# Nanobody substitutions against a MIP18 family-like domain

A leucine on an exposed helix face marks this site, with alanine and another leucine along the same face and acidic side chains beside them. The target is the MIP18 family-like domain-containing protein of Candidatus Micrarchaeota, and the binder is a nanobody (VHH). Every structure and outcome here comes from prediction, and nothing has been measured.

Target: MLTKKDVVDVLMGCKDPELDADIVNLGLIYGISIAEGKDVKVTLTMTSAMCPVTSLILADAQLRLEGLPGVGKVELDLVWDPMWNPDMMSDELKYRNT

Starting nanobody: QVQLQESGGGLVQAGGSLRLSCAASGTTSSIDLTGWYRQAPGKERELVAGIISDGYIYYADSVKSRFTISRDNAKNTVYLQMNSLKPEDTAVYYCAAFDGGPRPTSYWGQGTQVTVSS

Predicted complex (target, then binder):
Amino acid sequence: MLTKKDVVDVLMGCKDPELDADIVNLGLIYGISIAEGKDVKVTLTMTSAMCPVTSLILADAQLRLEGLPGVGKVELDLVWDPMWNPDMMSDELKYRNT
Amino acid sequence: QVQLQESGGGLVQAGGSLRLSCAASGTTSSIDLTGWYRQAPGKERELVAGIISDGYIYYADSVKSRFTISRDNAKNTVYLQMNSLKPEDTAVYYCAAFDGGPRPTSYWGQGTQVTVSS
Repeated sequence: MLTKKDVVDVLMGCKDPELDADIVNLGLIYGISIAEGKDVKVTLTMTSAMCPVTSLILADAQLRLEGLPGVGKVELDLVWDPMWNPDMMSDELKYRNT
Repeated sequence: QVQLQESGGGLVQAGGSLRLSCAASGTTSSIDLTGWYRQAPGKERELVAGIISDGYIYYADSVKSRFTISRDNAKNTVYLQMNSLKPEDTAVYYCAAFDGGPRPTSYWGQGTQVTVSS
């Protein structure tokens, strides 16, 4: 039976290569739901609608989540409201070079 | 429907090279990403290299400068040239493809073992 932690752990492996950080610590994940212990929906955004690596990040997240043992349907819901901003990053990421 | 067939894995000494191939068949015209993942025992599957339909190429930091991904569109084949191999590159390597159309669909190959001896 899949948990939200199982999903988060996978998504922490998905990096935005332009920002050299994973999409969870960037604050790009707005929500996770798991139906029937197997059907995963992730609501997420990107740092910019014009990001050239958006399709890479979406494809990587989809592919990794579909590799979860016992996973059913995987749906990624890309949204733009609320708009992402740098304050959404984790404290670890915001202050990594101070 | 897309089917992916990997080849080129095997046993090699550290410092050696291997070339992996991923041949795609079926309805391949809408594939957005083709990439190579690897999974070592006890570890999570990680994206090693990927090529997007628009030509963008990604490499994991652990393989940059040593691995090269390329595509032959006429053969519907993606290659991973792996140079300067290290024991930590030992894993099952999987070809994966993603079709981001109206019904997003992921495809995986069966995997090919790469073993790098010291």

Numbering is sequential along each chain, with no antibody scheme applied. That leucine is target L63, which the nanobody initially surrounds with Y37, A96, F98, S106 and W108. Its CDR2 residues I52, Y56 and Y58 lie over target P17, V53 and L56. Each step alters the reference, meaning the best design so far, and is compared with it.

## Step 1: F to Y at position 98

F to Y at position 98, in CDR3, scores below the reference. The phenylalanine rests on target A59, Q62 and L63, whereas the tyrosine variant has no reliable pose. The added hydroxyl may be awkward on this largely nonpolar patch.

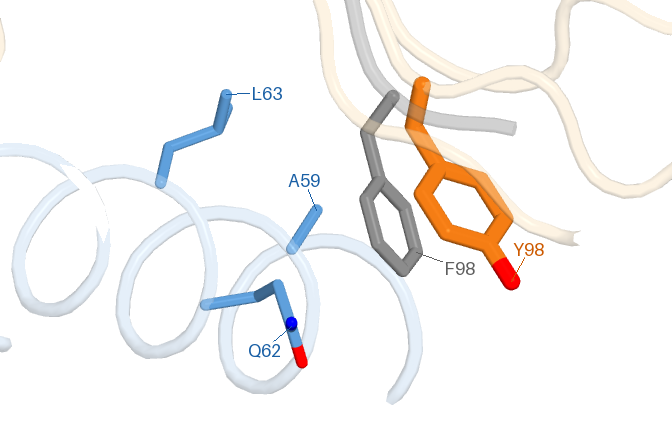
F to Y at position 98, overlaid on the earlier pose near A59, Q62 and L63, with the old side chain gray, the new one orange and target residues blue. Dashes in these pictures mark polar contacts in a single prediction; a bond that most other predictions lack is treated as absent in the text.

## Step 2: Y to R at position 56

With Y to R at position 56, in CDR2, the design scores lower. A ring that covers target V53 gives way to a flexible, charged chain, and the model cannot place the binder with confidence.

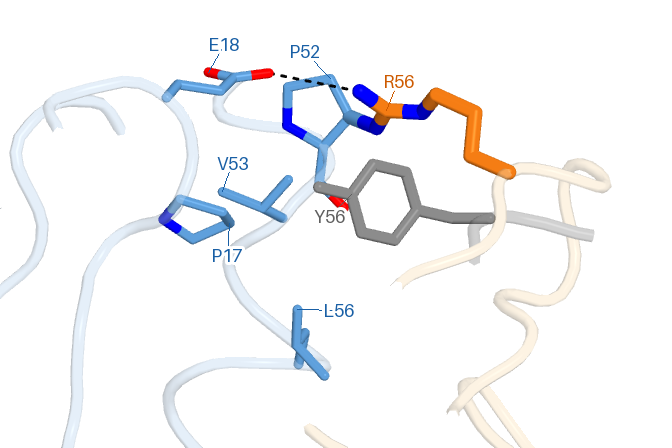
Y to R at position 56, near target P17, V53 and L56.

## Step 3: Y to L at position 58

Y to L at position 58, also in CDR2, falls below the reference. The tyrosine spans target P17 and L56. Leucine is hydrophobic but shorter, and no dependable pose emerges to show what it reaches.

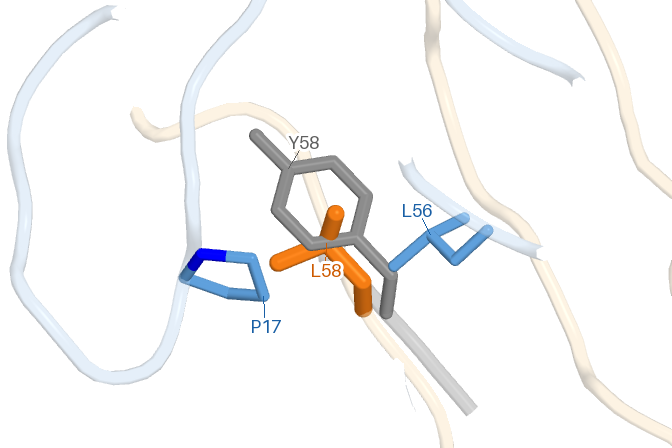
Y to L at position 58, with target P17 and L56.

## Step 4: F to L at position 98, S to N at position 106

Together, F to L at position 98 and S to N at position 106 score below the reference. The pair removes both the ring on target L63 and the CDR3 serine that hydrogen-bonds to target E66. The pose is uncertain, and the two effects cannot be separated.

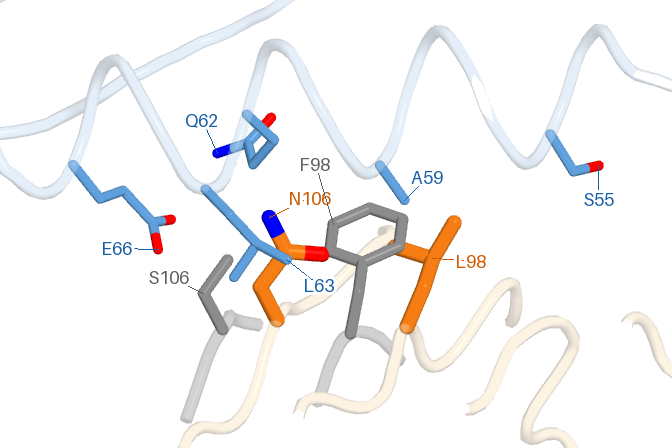
F to L at position 98 and S to N at position 106, near target A59, Q62, L63 and E66.

## Step 5: F to W at position 98, P to R at position 102

F to W at position 98 with P to R at position 102 scores far above the reference. The tryptophan keeps target A59 and Q62 and exchanges L63 for L58, while binder W108 gains a hydrogen bond to target E66. Neither residue at 102 touches the target consistently. The broader ring is the likelier cause, though this step alone cannot establish that. Both substitutions enter the reference.

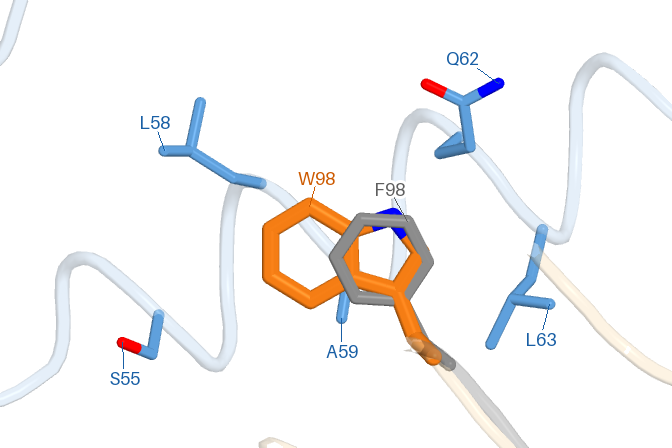
F to W at position 98, beside target L58, A59, Q62 and L63.

## Step 6: Y to R at position 56, Y to E at position 58

The design scores far lower with Y to R at position 56 and Y to E at position 58. Both rings over target P17, V53 and L56 become charged chains, and the pose is unreliable. Either substitution could be responsible.

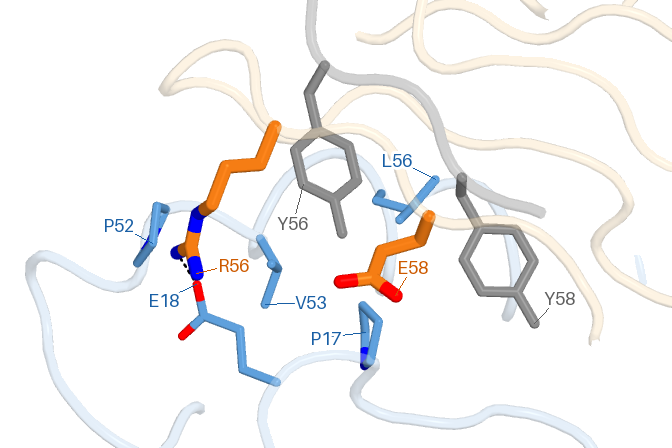
Y to R at position 56 and Y to E at position 58, near target P17, V53 and L56.

## Step 7: Y to R at position 56

Y to R at position 56, now alone on the W98 reference, scores far below it. Again the model finds no convincing arrangement without the ring on target V53. This substitution could by itself account for step 6.

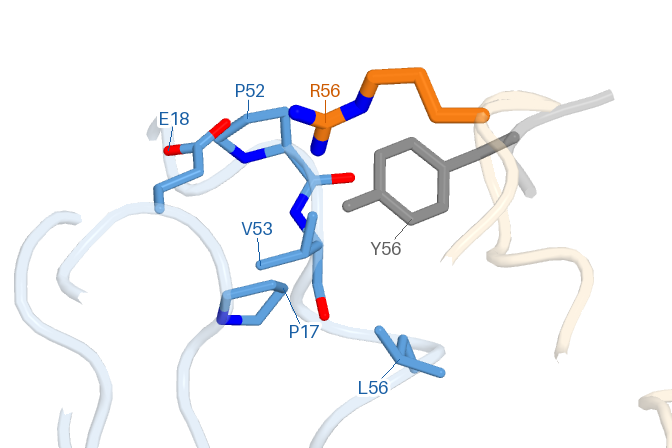
Y to R at position 56, overlaid on the earlier pose near target P17, V53 and L56.

## Step 8: I to M at position 52, Y to L at position 58

Pairing I to M at position 52 with Y to L at position 58 puts the score far below the reference. Methionine adds target S55 to its L56 contact, and binder Y56 also reaches L56. However, the leucine misses target P17, and framework R45 loses its backbone hydrogen bond with target R64. Extra packing around L56 apparently does not offset those losses.

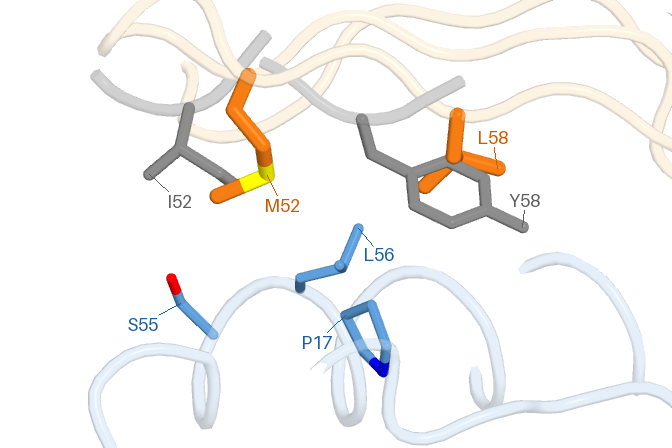
I to M at position 52 and Y to L at position 58, with target P17, S55 and L56.

## Step 9: W to T at position 98

W to T at position 98 scores far below the reference. Threonine touches target A59 and L63 but gives up L58 and Q62. A new hydrogen bond from binder D32 to target S55 seems a poor exchange for the indole's broad surface.

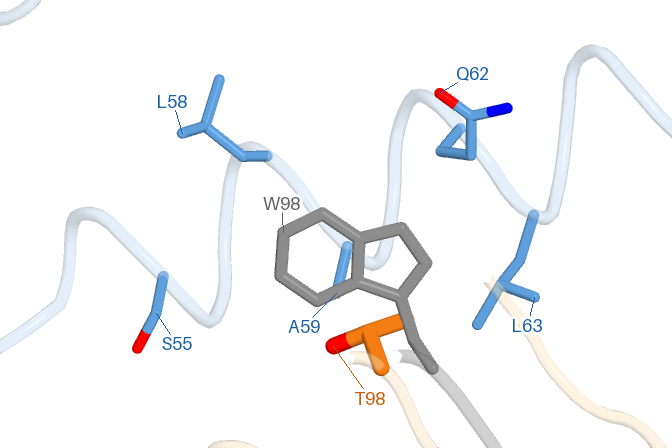
W to T at position 98, beside target L58, A59, Q62 and L63.

## Step 10: W to F at position 98

Reverting W to F at position 98 leaves the design far below the reference, without a trustworthy pose. Since binder R102 is still present, this isolates the tryptophan as necessary for the gain in step 5, perhaps through its reach to target L58.

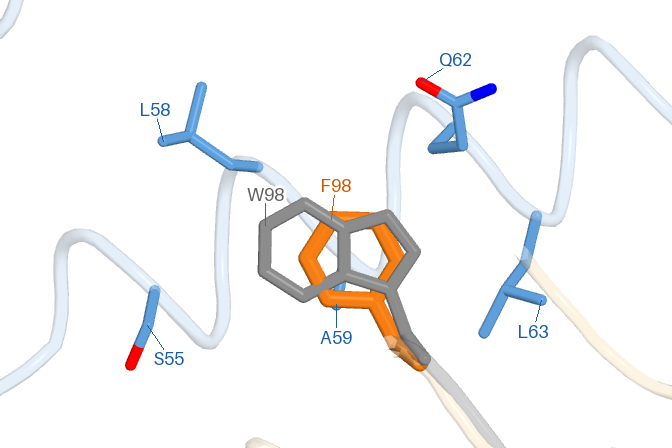
W to F at position 98, beside target L58, A59, Q62 and L63.

## Step 11: Y to I at position 58, W to G at position 98

Y to I at position 58 plus W to G at position 98 scores far lower. Rings vanish from both the target's P17/L56 patch and its L58/A59/Q62 patch, and placement becomes uncertain. Losing the tryptophan may suffice, so little is learned about isoleucine.

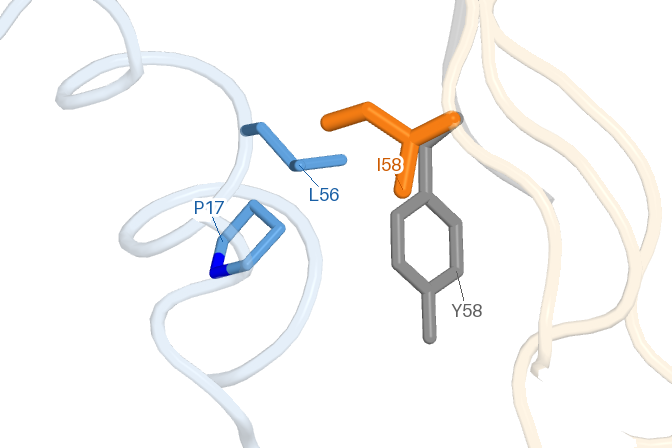
Y to I at position 58, overlaid on the earlier pose with target P17 and L56.

## Step 12: Y to R at position 58

For Y to R at position 58, the score is below the reference. The binder adopts a different pose, in which arginine hydrogen-bonds to the backbone of target V24 and lies against S90. These contacts replace those with P17 and L56, so they do not strengthen the original site.

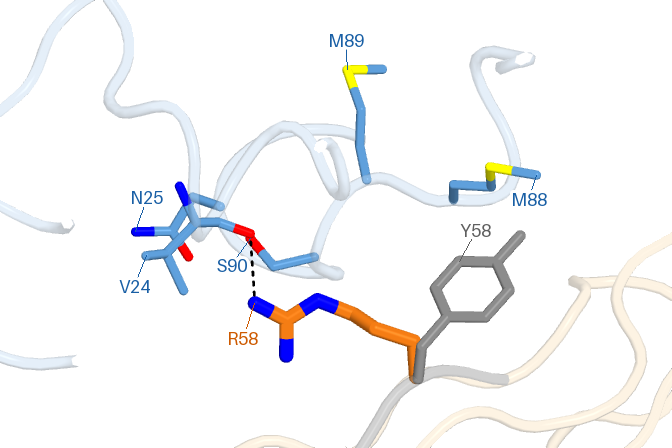
Y to R at position 58, with the old binder overlaid on the new pose near target V24 and S90.

## Step 13: Y to F at position 56

Y to F at position 56 scores far below the reference. Only a hydroxyl is removed from the ring on target V53, yet the pose becomes unreliable. No hydrogen bond is seen for that hydroxyl, so the contacts leave this unexplained.

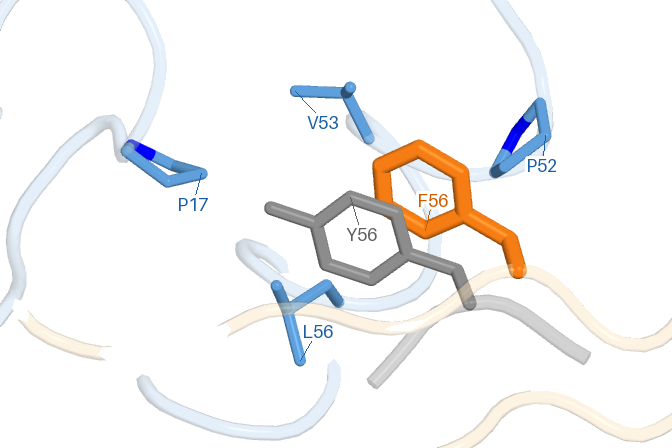
Y to F at position 56, near target P17, P52, V53 and L56.

## Step 14: Y to T at position 56

A score far below the reference follows Y to T at position 56. Threonine offers a hydroxyl but no ring to cover target V53, and no firm pose results. With arginine and phenylalanine also scoring lower, the position appears to need the whole tyrosine.

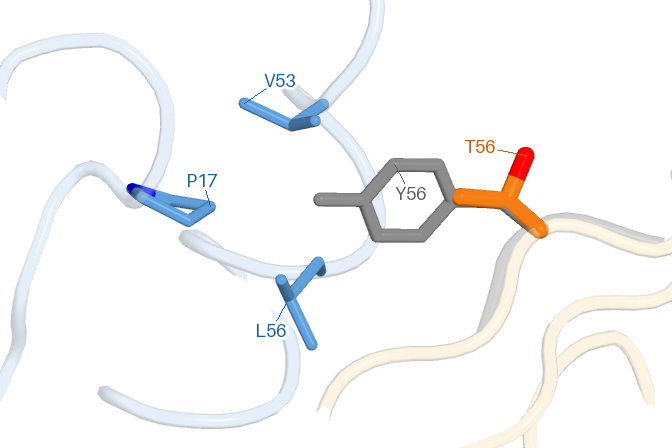
Y to T at position 56, overlaid on the earlier pose near target P17, V53 and L56.

## Step 15: L to F at position 33

L to F at position 33, in CDR1, scores far above the reference. Leucine by now contacts target L56 and A59, and phenylalanine keeps both while extending to L63. The ring plausibly fills space along this nonpolar stripe of the helix. Binder Y56 also gains contacts with target P17 and L56. F33 is carried forward.

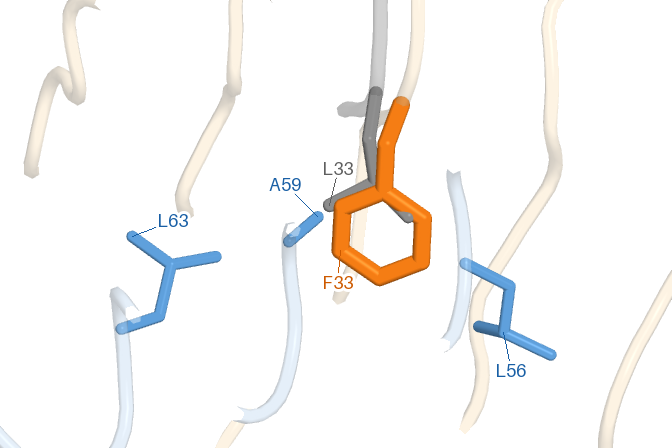
L to F at position 33, against target L56, A59 and L63.

## Step 16: S to D at position 106

With S to D at position 106, the design scores far below the reference. Serine hydrogen-bonds to target E66, whereas aspartate touches L63 and brings a negative charge close to that glutamate. Repulsion is the likely cost. Binder W108 loses its own bond to E66 and Y56 leaves target L56, while I52 picks up target S55.

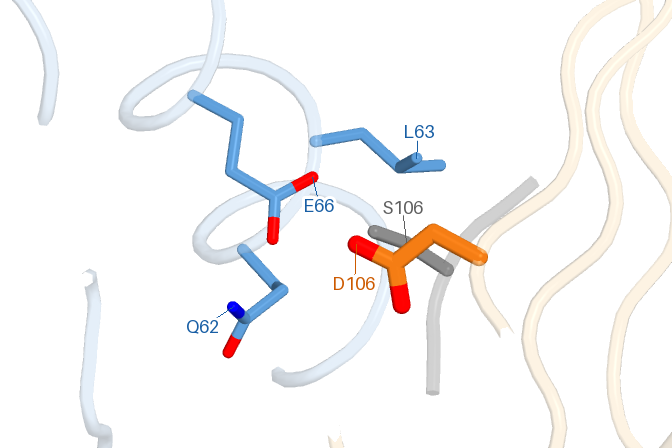
S to D at position 106, near target Q62, L63 and E66.

## Step 17: Y to E at position 58

Y to E at position 58 scores above the reference and is kept. Glutamate retains target L56 but gives up P17, which binder Y56 has covered since step 15, possibly making the second ring dispensable. Target K15 is nearby and may favor an acid, but E58 forms no salt bridge with it, so the contacts do not fully explain the gain.

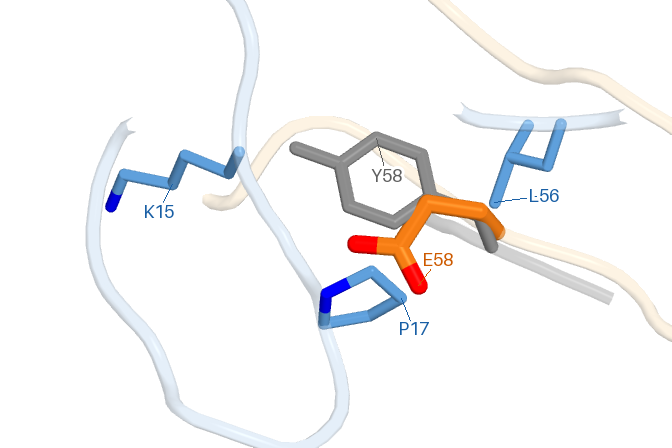
Y to E at position 58, near target K15, P17 and L56.

## The resulting design

The best design carries F33, E58, W98 and R102. It scores far above the start, and its interface is predicted with confidence.

Final nanobody: QVQLQESGGGLVQAGGSLRLSCAASGTTSSIDFTGWYRQAPGKERELVAGIISDGYIEYADSVKSRFTISRDNAKNTVYLQMNSLKPEDTAVYYCAAWDGGRRPTSYWGQGTQVTVSS

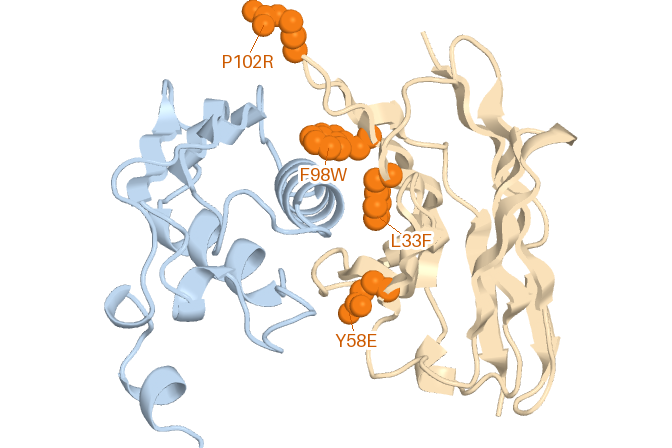
The whole final complex, with the target pale blue, the binder pale orange and side chains that differ from the start as orange spheres.

## What this target wants

The predictions favor broad aromatic cover of the target's helix face. Binder position 33 suits phenylalanine across L56, A59 and L63, and position 98 suits tryptophan across S55, L58, A59 and Q62. Position 56 prefers tyrosine over P17, V53 and L56. Binder I52, L47 and A96 add packing, though their individual contributions are untested.

At the polar edges, the models favor neutral hydrogen-bond donors facing the target's acids: binder Y37 to D60, and S106 and W108 to E66. Binder D61 forms a salt bridge with target K15. Glutamate is favored at binder position 58, but is shown to help only with F33 and Y56 present. R102 has no demonstrated role.

The predictions argue against smaller residues at 98, replacing the tyrosine at 56, leucine or arginine at 58, and a negative charge at 106 beside target E66.